Engineer: The target is the YdhG-like domain-containing protein from Amylibacter.

Target sequence: MKYPFSDPQIEQIFADFPSDSRLHLIELRQLIFSTGATLSHVSKIDECLRWGQPSYVSPIGTALRLGVPKSGGFGIFAHCQSNVISNFAQTFGTDFRFDGNRGVLFETREDIQPDKLCLLIKHALTYKLNRN

Starting binder: SREEYLAALEKLKQILNFYRIILNFLENSGSENEEARRRLIEFFRRLIRKQAKKVEKAKKKIEEEE

Here is the predicted structure of the unmutated complex.
């Protein structure tokens, strides 16, 4: 199996997502972990709750969060004081939909674009190594 | 003001550094879709060339104000 849940509270939060978004949010979770596994400097990814949302952070990164935005669909979020979302938007602004500098928004599985989105994830997971 | 020009230059440099970090990720890791990886490598190489020109132009403007 890919990446089993270790926290039953977080597992229940995923189970409680709307049915149209649940599997896509699980896919994003799996992308976060699989992307981290390709990075030699990322020893682990801590999965916890922040403001009721599943949160993912490495010892050398900044947190990513998963959830359902008010507009529906699903999303991946980063702290607005980081430049994770803004740098991604500068690069791929016409390829994705954004919630300001806070998140990337998706409606369908095809919107995920994992070859591009993994670059956002790599940036967040190594954030402390790449600040200048 | 000079402070505003220096801040704008610093933002341009941060974007350039970000592009270089991403290119390093692409060049030093494999992908399940190698064609997509190759297209992204060329895309970021082009972005780096364009952004480097913006940085140099901004540096020249600051030197002209001195």
């Amino acid at each position: 199996m890919k990446y089993p849940f270790s926290d039953p509270q977080i597992e229940q939060i995923f189970a409680d997502f709307p049915s149209d978004s649940r599997l896509h949010l699980i896919e994003l979770r799996q992308l976060i972990f699989s992307t981290g596994a390709t990075l030699s400097h990322v020893s682990k990814i801590d999965e916890c709750l922040r403001w009721g949302q599943p949160s993912y952070v490495s010892p050398i990164g900044t947190a990513l969060r998963l959830g359902v935005p008010k507009s529906g669909g699903f999303g991946i979020f980063a702290h607005c004081q980081s430049n994770v979302i803004s740098n991604f938007a500068q690069t791929f602004g016409t390829d994705f939909r954004f919630d300001g500098n806070r998140g990337v928004l998706f409606e369908t599985r095809e919107d995920i674009q994992p070859d591009k989105l993994c670059l956002l994830i790599k940036h967040a997971l190594t954030y402390k190594l790449n600040r200048n | 003001s000079r402070e505003e020009y220096l801040a704008a230059l610093e933002k341009l440099k941060q974007i350039l550094n970000f592009y270089r970090i991403i290119l390093n990720f692409l060049e030093n890791s494999g992908s399940e879709n190698e064609e997509a990886r190759r297209r992204l490598i060329e895309f970021f190489r082009r972005l780096i060339r364009k952004q480097a020109k913006k940085v140099e132009k901004a540096k020249k403007k600051i030197e002209e104000e001195e």

Analyst: Every structure and binding outcome here is a computed prediction, not a measurement.

Engineer: The first trial changes the binder's Tyr19 to Leu, Ile21 to Val and Asn33 to Asp. What happens?

Analyst: A large predicted loss, so the start remains the working design. In helix 1, Tyr19 grazed the target's Gln90 and Thr91, and Ile21 rested on its Asn130. The variant has no reliable pose, but Asp33 in the binder's loop may repel the target's nearby Asp115.

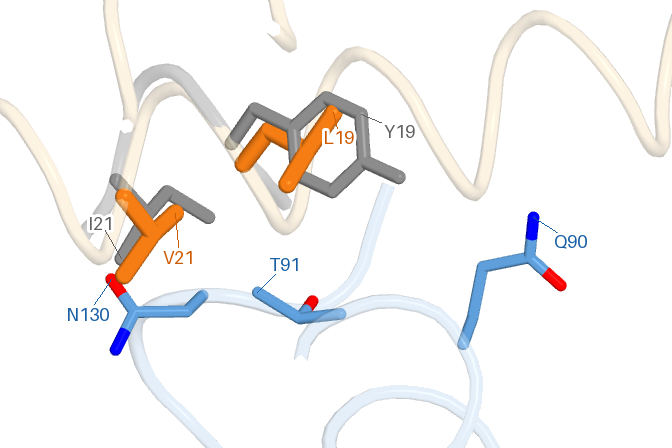
Tyr19 to Leu and Ile21 to Val, overlaid on the earlier pose, with old side chains gray, new ones orange and target Gln90, Thr91 and Asn130 blue. These views use one predicted model apiece and draw its polar contacts as dashes; the text counts only contacts that most of the models share.

Engineer: What about Gln14 to Leu, Phe25 to Tyr and Ala36 to His?

Analyst: That is far inferior by the score and cannot be placed with confidence. Phe25 lay against target Leu39 and Lys122, and Ala36 against target Asp115, while Gln14 had no steady partner. An added hydroxyl or a bulky histidine might crowd those contacts.

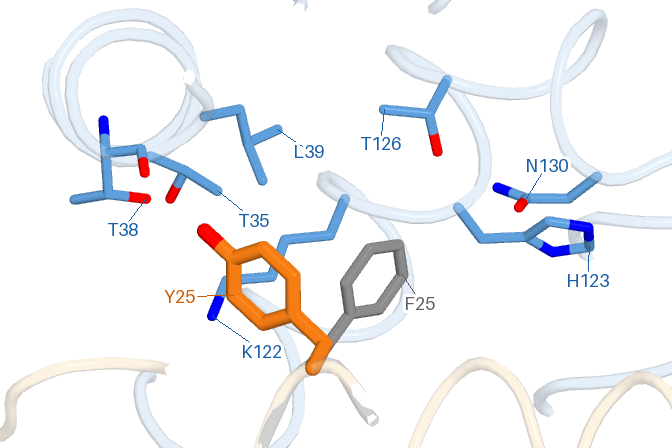
Phe25 to Tyr, overlaid on the earlier pose near target Leu39, Lys122 and Thr126.

Engineer: And Ile15 to Tyr, Ile22 to Glu and Leu40 to Arg?

Analyst: The predicted loss is large, with no dependable pose. Ile15 only brushed target Gln90, but Ile22 covered target Leu119, and Leu40, in helix 2, met target Phe92 and Asp115. Burying charges against that leucine and phenylalanine is probably costly.

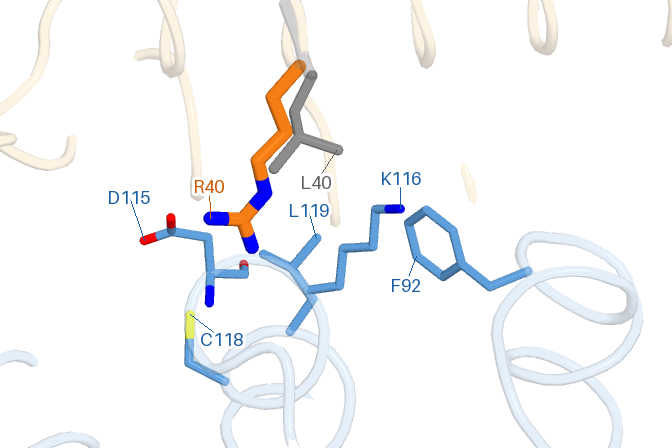
Leu40 to Arg, overlaid on the earlier pose near target Phe92, Asp115 and Leu119.

Engineer: How do Ile21 to Tyr, Phe25 to Arg and Leu40 to Phe fare?

Analyst: They are far inferior by the score, and the placement is uncertain. Three packing residues change together, two growing and one gaining a charge beside the target's Lys122. Either crowding or repulsion could be responsible.

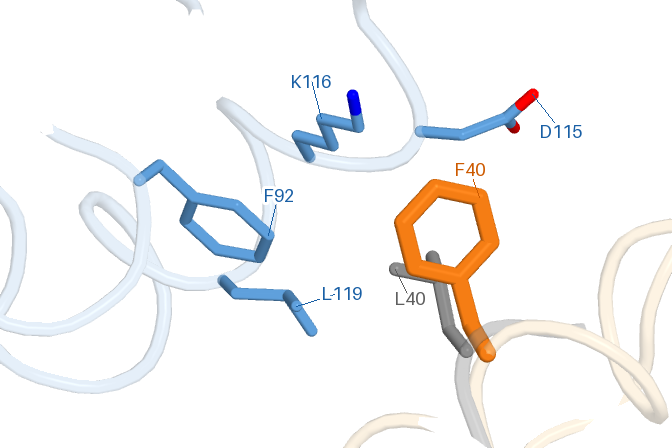
Leu40 to Phe, overlaid on the earlier pose near target Phe92, Asp115 and Lys116.

Engineer: What comes of Phe18 to Trp, Ile22 to Met and Glu35 to Lys?

Analyst: A predicted gain, and this becomes the working design. Trp18 keeps the contacts with target Asn87 and His123, and its larger ring adds Phe88 and Thr91. Flexible Met22 reaches target His123 as well as Leu119. Binder position 35 has no steady contact either way, so fuller packing by helix 1 is the likelier cause.

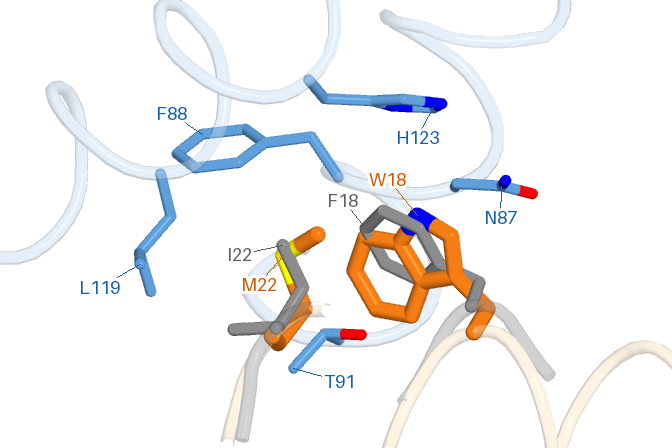
Phe18 to Trp and Ile22 to Met, with target Asn87, Phe88, Thr91, Leu119 and His123.

Engineer: From there, what about Tyr19 to Gln, Asn33 to Gln and Leu47 to Ala?

Analyst: The variant is inferior by the score. Light contacts vanish between binder position 19 and target Gln90, position 33 and Asp115, and position 47 and Thr91. The binder's Ser29 also loses its hydrogen bond to target Lys122. These small losses may add up.

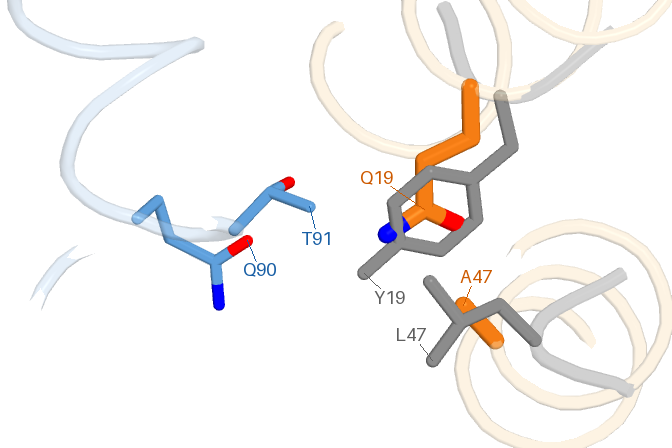
Tyr19 to Gln and Leu47 to Ala, with target Gln90 and Thr91.

Engineer: And Met22 to Phe, Leu40 to Val and Phe43 to Tyr?

Analyst: They bring a large predicted loss and no trustworthy pose. A rigid ring may not fit where Met22 met target Leu119 and His123. Beside target Phe92, valine shortens the binder's reach and tyrosine adds a polar group, so any of the three could matter.

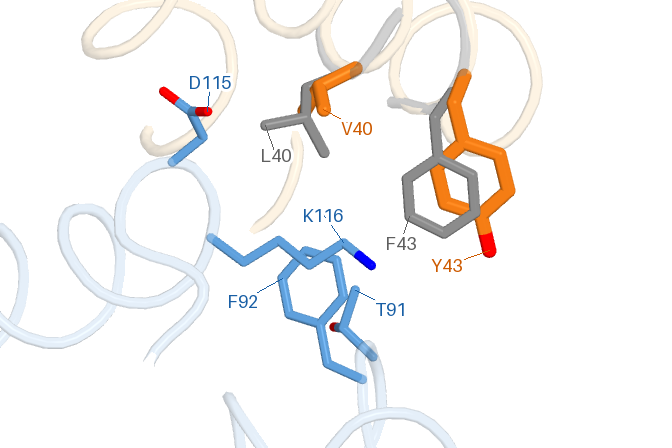
Phe43 to Tyr and Leu40 to Val, overlaid on the earlier pose near target Thr91, Phe92 and Asp115.

Engineer: What do Ile15 to Tyr and Trp18 to Tyr do?

Analyst: The pair is superior by the score and carries forward. Tyr15 still lies against target Gln90. Tyr18 keeps target Asn87 and His123 but gives up Phe88 and Thr91, while the binder's Tyr19 settles onto that threonine. The contacts alone do not explain the gain.

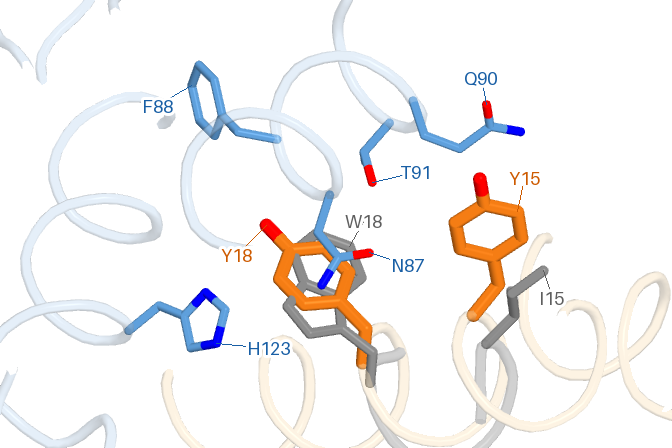
Trp18 to Tyr and Ile15 to Tyr, with target Asn87, Gln90, Thr91 and His123.

Engineer: How about Asn33 to Asp with Leu40 to Phe?

Analyst: A large predicted loss. Phe40 keeps leucine's target partners, Phe92, Asp115 and Lys116, but binder positions 33 and 36 lose contact with Asp115. The binder's Tyr19 packing and Ser29 hydrogen bond also go, though its Phe25 gains target Thr126. Extra bulk or charge repulsion may shift the binder.

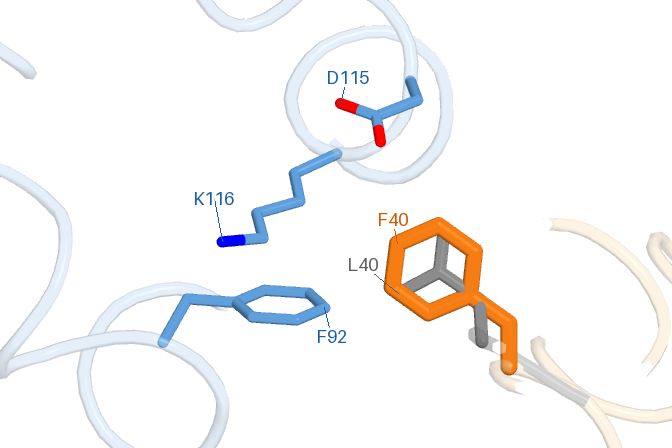
Leu40 to Phe, with target Phe92, Asp115 and Lys116.

Engineer: What about Tyr19 to Leu, Ile21 to Val and Glu32 to Met?

Analyst: This is superior by the score and becomes the working design. In the loop, Met32 rests against target Asp115, where the like-charged glutamate made no steady contact. Leu19 only grazes target Thr91, and Val21 stays on target Asn130. Binder Tyr15 and Asn17 gain hydrogen bonds to Thr91 and the Asn130 backbone respectively, while the Ser29 bond and Ala36 packing go. Two of these changes appeared in the first trial, which casts suspicion on Asp33 there, though the background differs.

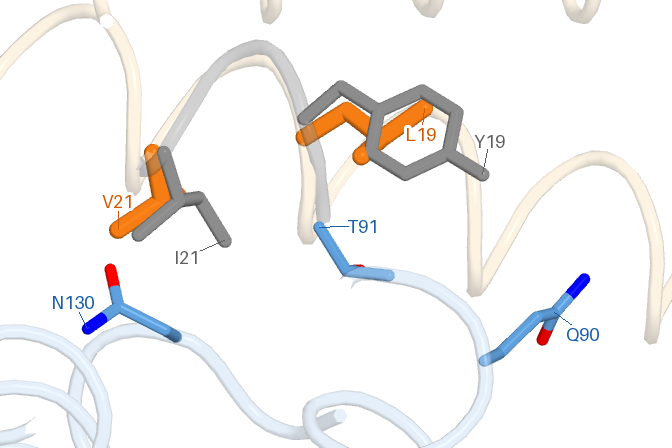
Tyr19 to Leu and Ile21 to Val, with target Gln90, Thr91 and Asn130.

Engineer: And Tyr18 to Gln, Val21 to Ala and Leu26 to Gln?

Analyst: The predicted loss is large, and no pose is convincing. The old side chains sat on target Asn87 and His123, Asn130, and Leu119 respectively. Together the changes probably remove too much nonpolar surface from helix 1.

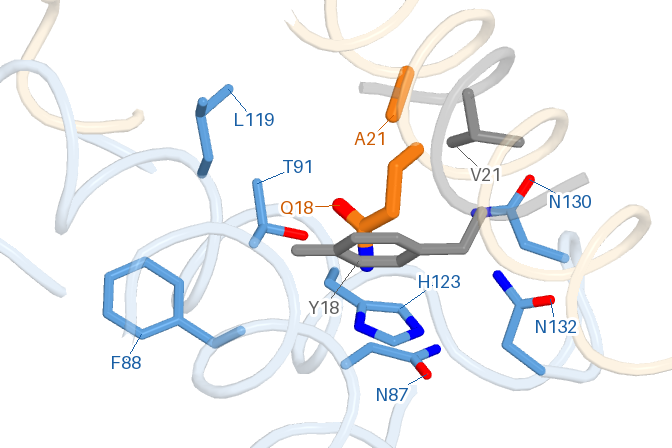
Tyr18 to Gln and Val21 to Ala, overlaid on the earlier pose near target Asn87, His123 and Asn130.

Engineer: What follows from Tyr18 to His and Ala36 to Asn?

Analyst: They are about level by the score, so the working design stays. His18 keeps target Asn87 and His123, suggesting another ring can serve. Asn36 hydrogen-bonds to target Asp115 and binder Tyr15 adds contacts, but binder Asn17 loses its bond, perhaps offsetting them.

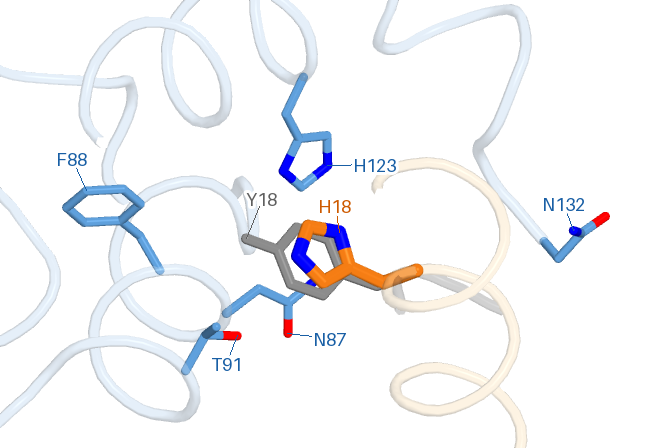
Tyr18 to His, with target Asn87, Phe88 and His123.

Engineer: How do Val21 to Leu and Phe44 to Arg compare?

Analyst: They are far inferior by the score. Leu21 still meets target Asn130, but Arg44 trades packing against target Thr91, Phe92 and Leu119 for a hydrogen bond to Thr91. The binder's Asn17 bond and Phe43 contact with Thr91 also disappear. Uncovering that hydrophobic patch is the likely cost.

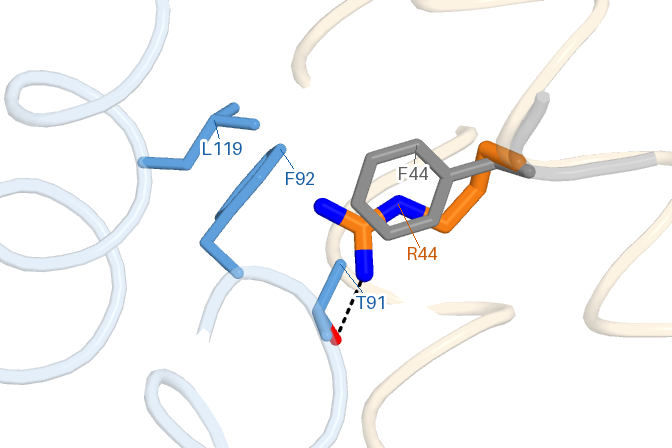
Phe44 to Arg, with target Thr91, Phe92 and Leu119.

Engineer: And Glu27 to Leu, Met32 to Glu and Ala52 to Glu?

Analyst: There is no clear predicted gain or loss, and none is kept. Binder positions 27 and 52 have no steady target partner. Glu32 gives up the contact with target Asp115, which suggests that methionine's packing is not essential.

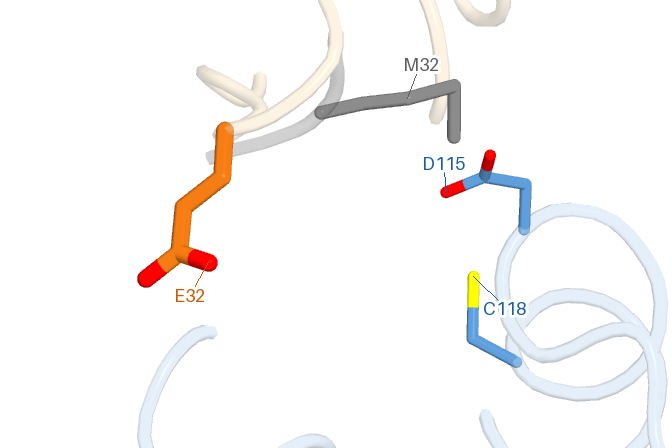
Met32 to Glu, with target Asp115 and Cys118.

Engineer: What about Gln14 to Arg and Val21 to Ile?

Analyst: Roughly a tie by the score, leaving the working design in place. Arg14 gains packing and a backbone hydrogen bond with target Asn132, and Ile21 stays against target Asn130. Losing the binder's Asn17 bond may cancel any benefit.

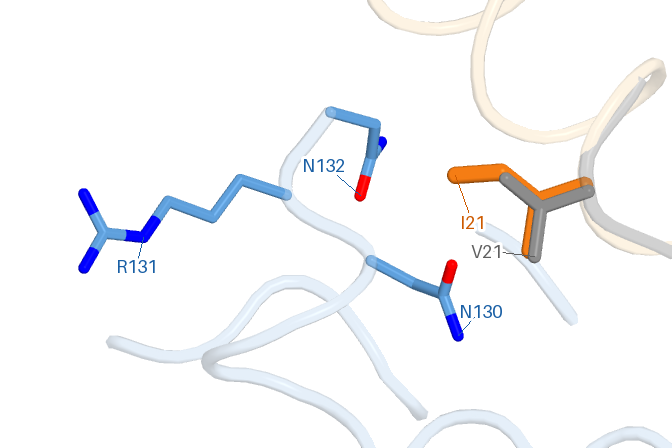
Val21 to Ile, with target Asn130, Arg131 and Asn132.

Engineer: What happens with Gln14 to His, Phe25 to Asp and Leu40 to Tyr?

Analyst: A large predicted loss, without a reliable placement. Gln14 only skimmed target Asn132, but Phe25 spanned target Leu39, Lys122 and Thr126, which a short, charged aspartate is unlikely to cover. Tyr40 may also crowd the site by target Phe92.

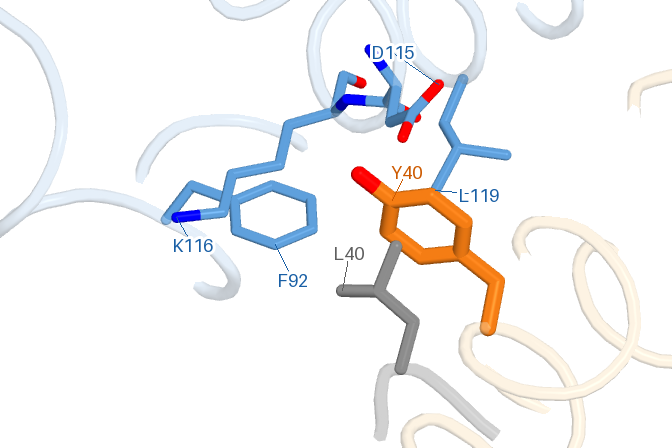
Leu40 to Tyr, overlaid on the earlier pose near target Phe92, Asp115 and Lys116.

Engineer: And Tyr15 to Arg with Phe44 to Tyr?

Analyst: The result is essentially unchanged by the score, and neither is kept. Arg15 hydrogen-bonds to target Asn87, Gln90 and Thr91, perhaps merely replacing bonds to water. Tyr44 preserves the ring's packing against target Thr91, Phe92 and Leu119.

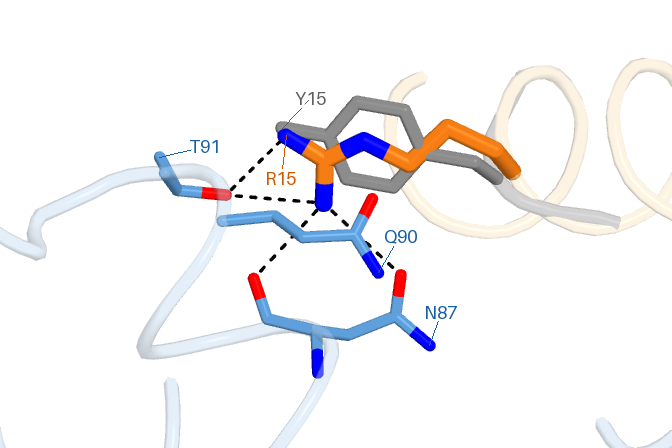
Tyr15 to Arg, with target Asn87, Gln90 and Thr91.

Engineer: Which design is best overall?

Analyst: The working design from the tenth trial, far superior to the start by the score and with a confidently predicted interface. It carries Ile15 to Tyr, Phe18 to Tyr, Tyr19 to Leu, Ile21 to Val, Ile22 to Met, Glu32 to Met and Glu35 to Lys.

Final binder: SREEYLAALEKLKQYLNYLRVMLNFLENSGSMNEKARRRLIEFFRRLIRKQAKKVEKAKKKIEEEE

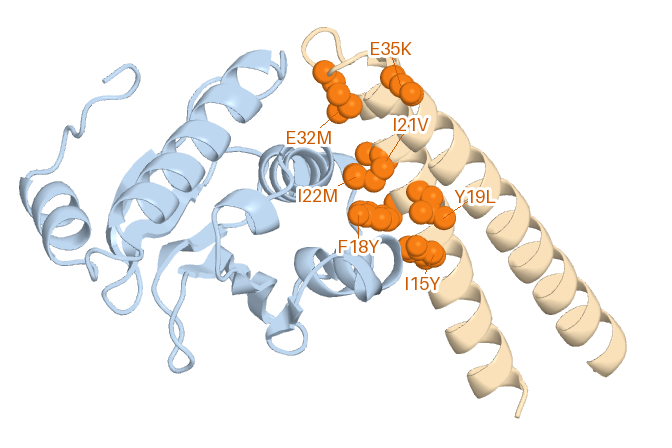
The whole final complex, with the target pale blue, the binder pale orange and side chains that differ from the start as orange spheres.

Engineer: What does this target want from a binder?

Analyst: The predictions favor a nonpolar face over the target's Phe92 and Leu119, formed by binder Met22, Leu26, Leu40, Phe43 and an aromatic residue at 44. They also favor binder Phe25 against target Leu39 and Lys122, and a ring at 18 against target Asn87 and His123. The edges look more tolerant: tyrosine or arginine at binder position 15 suits target Gln90 and Thr91, and valine or isoleucine at 21 suits target Asn130. Extra hydrogen bonds there need not improve predicted binding.

The predictions argue against charges at binder positions 22, 25, 40 and 44, aspartate at 33, and any resizing of Leu40. Each of those came with other changes, so their individual costs remain inferences.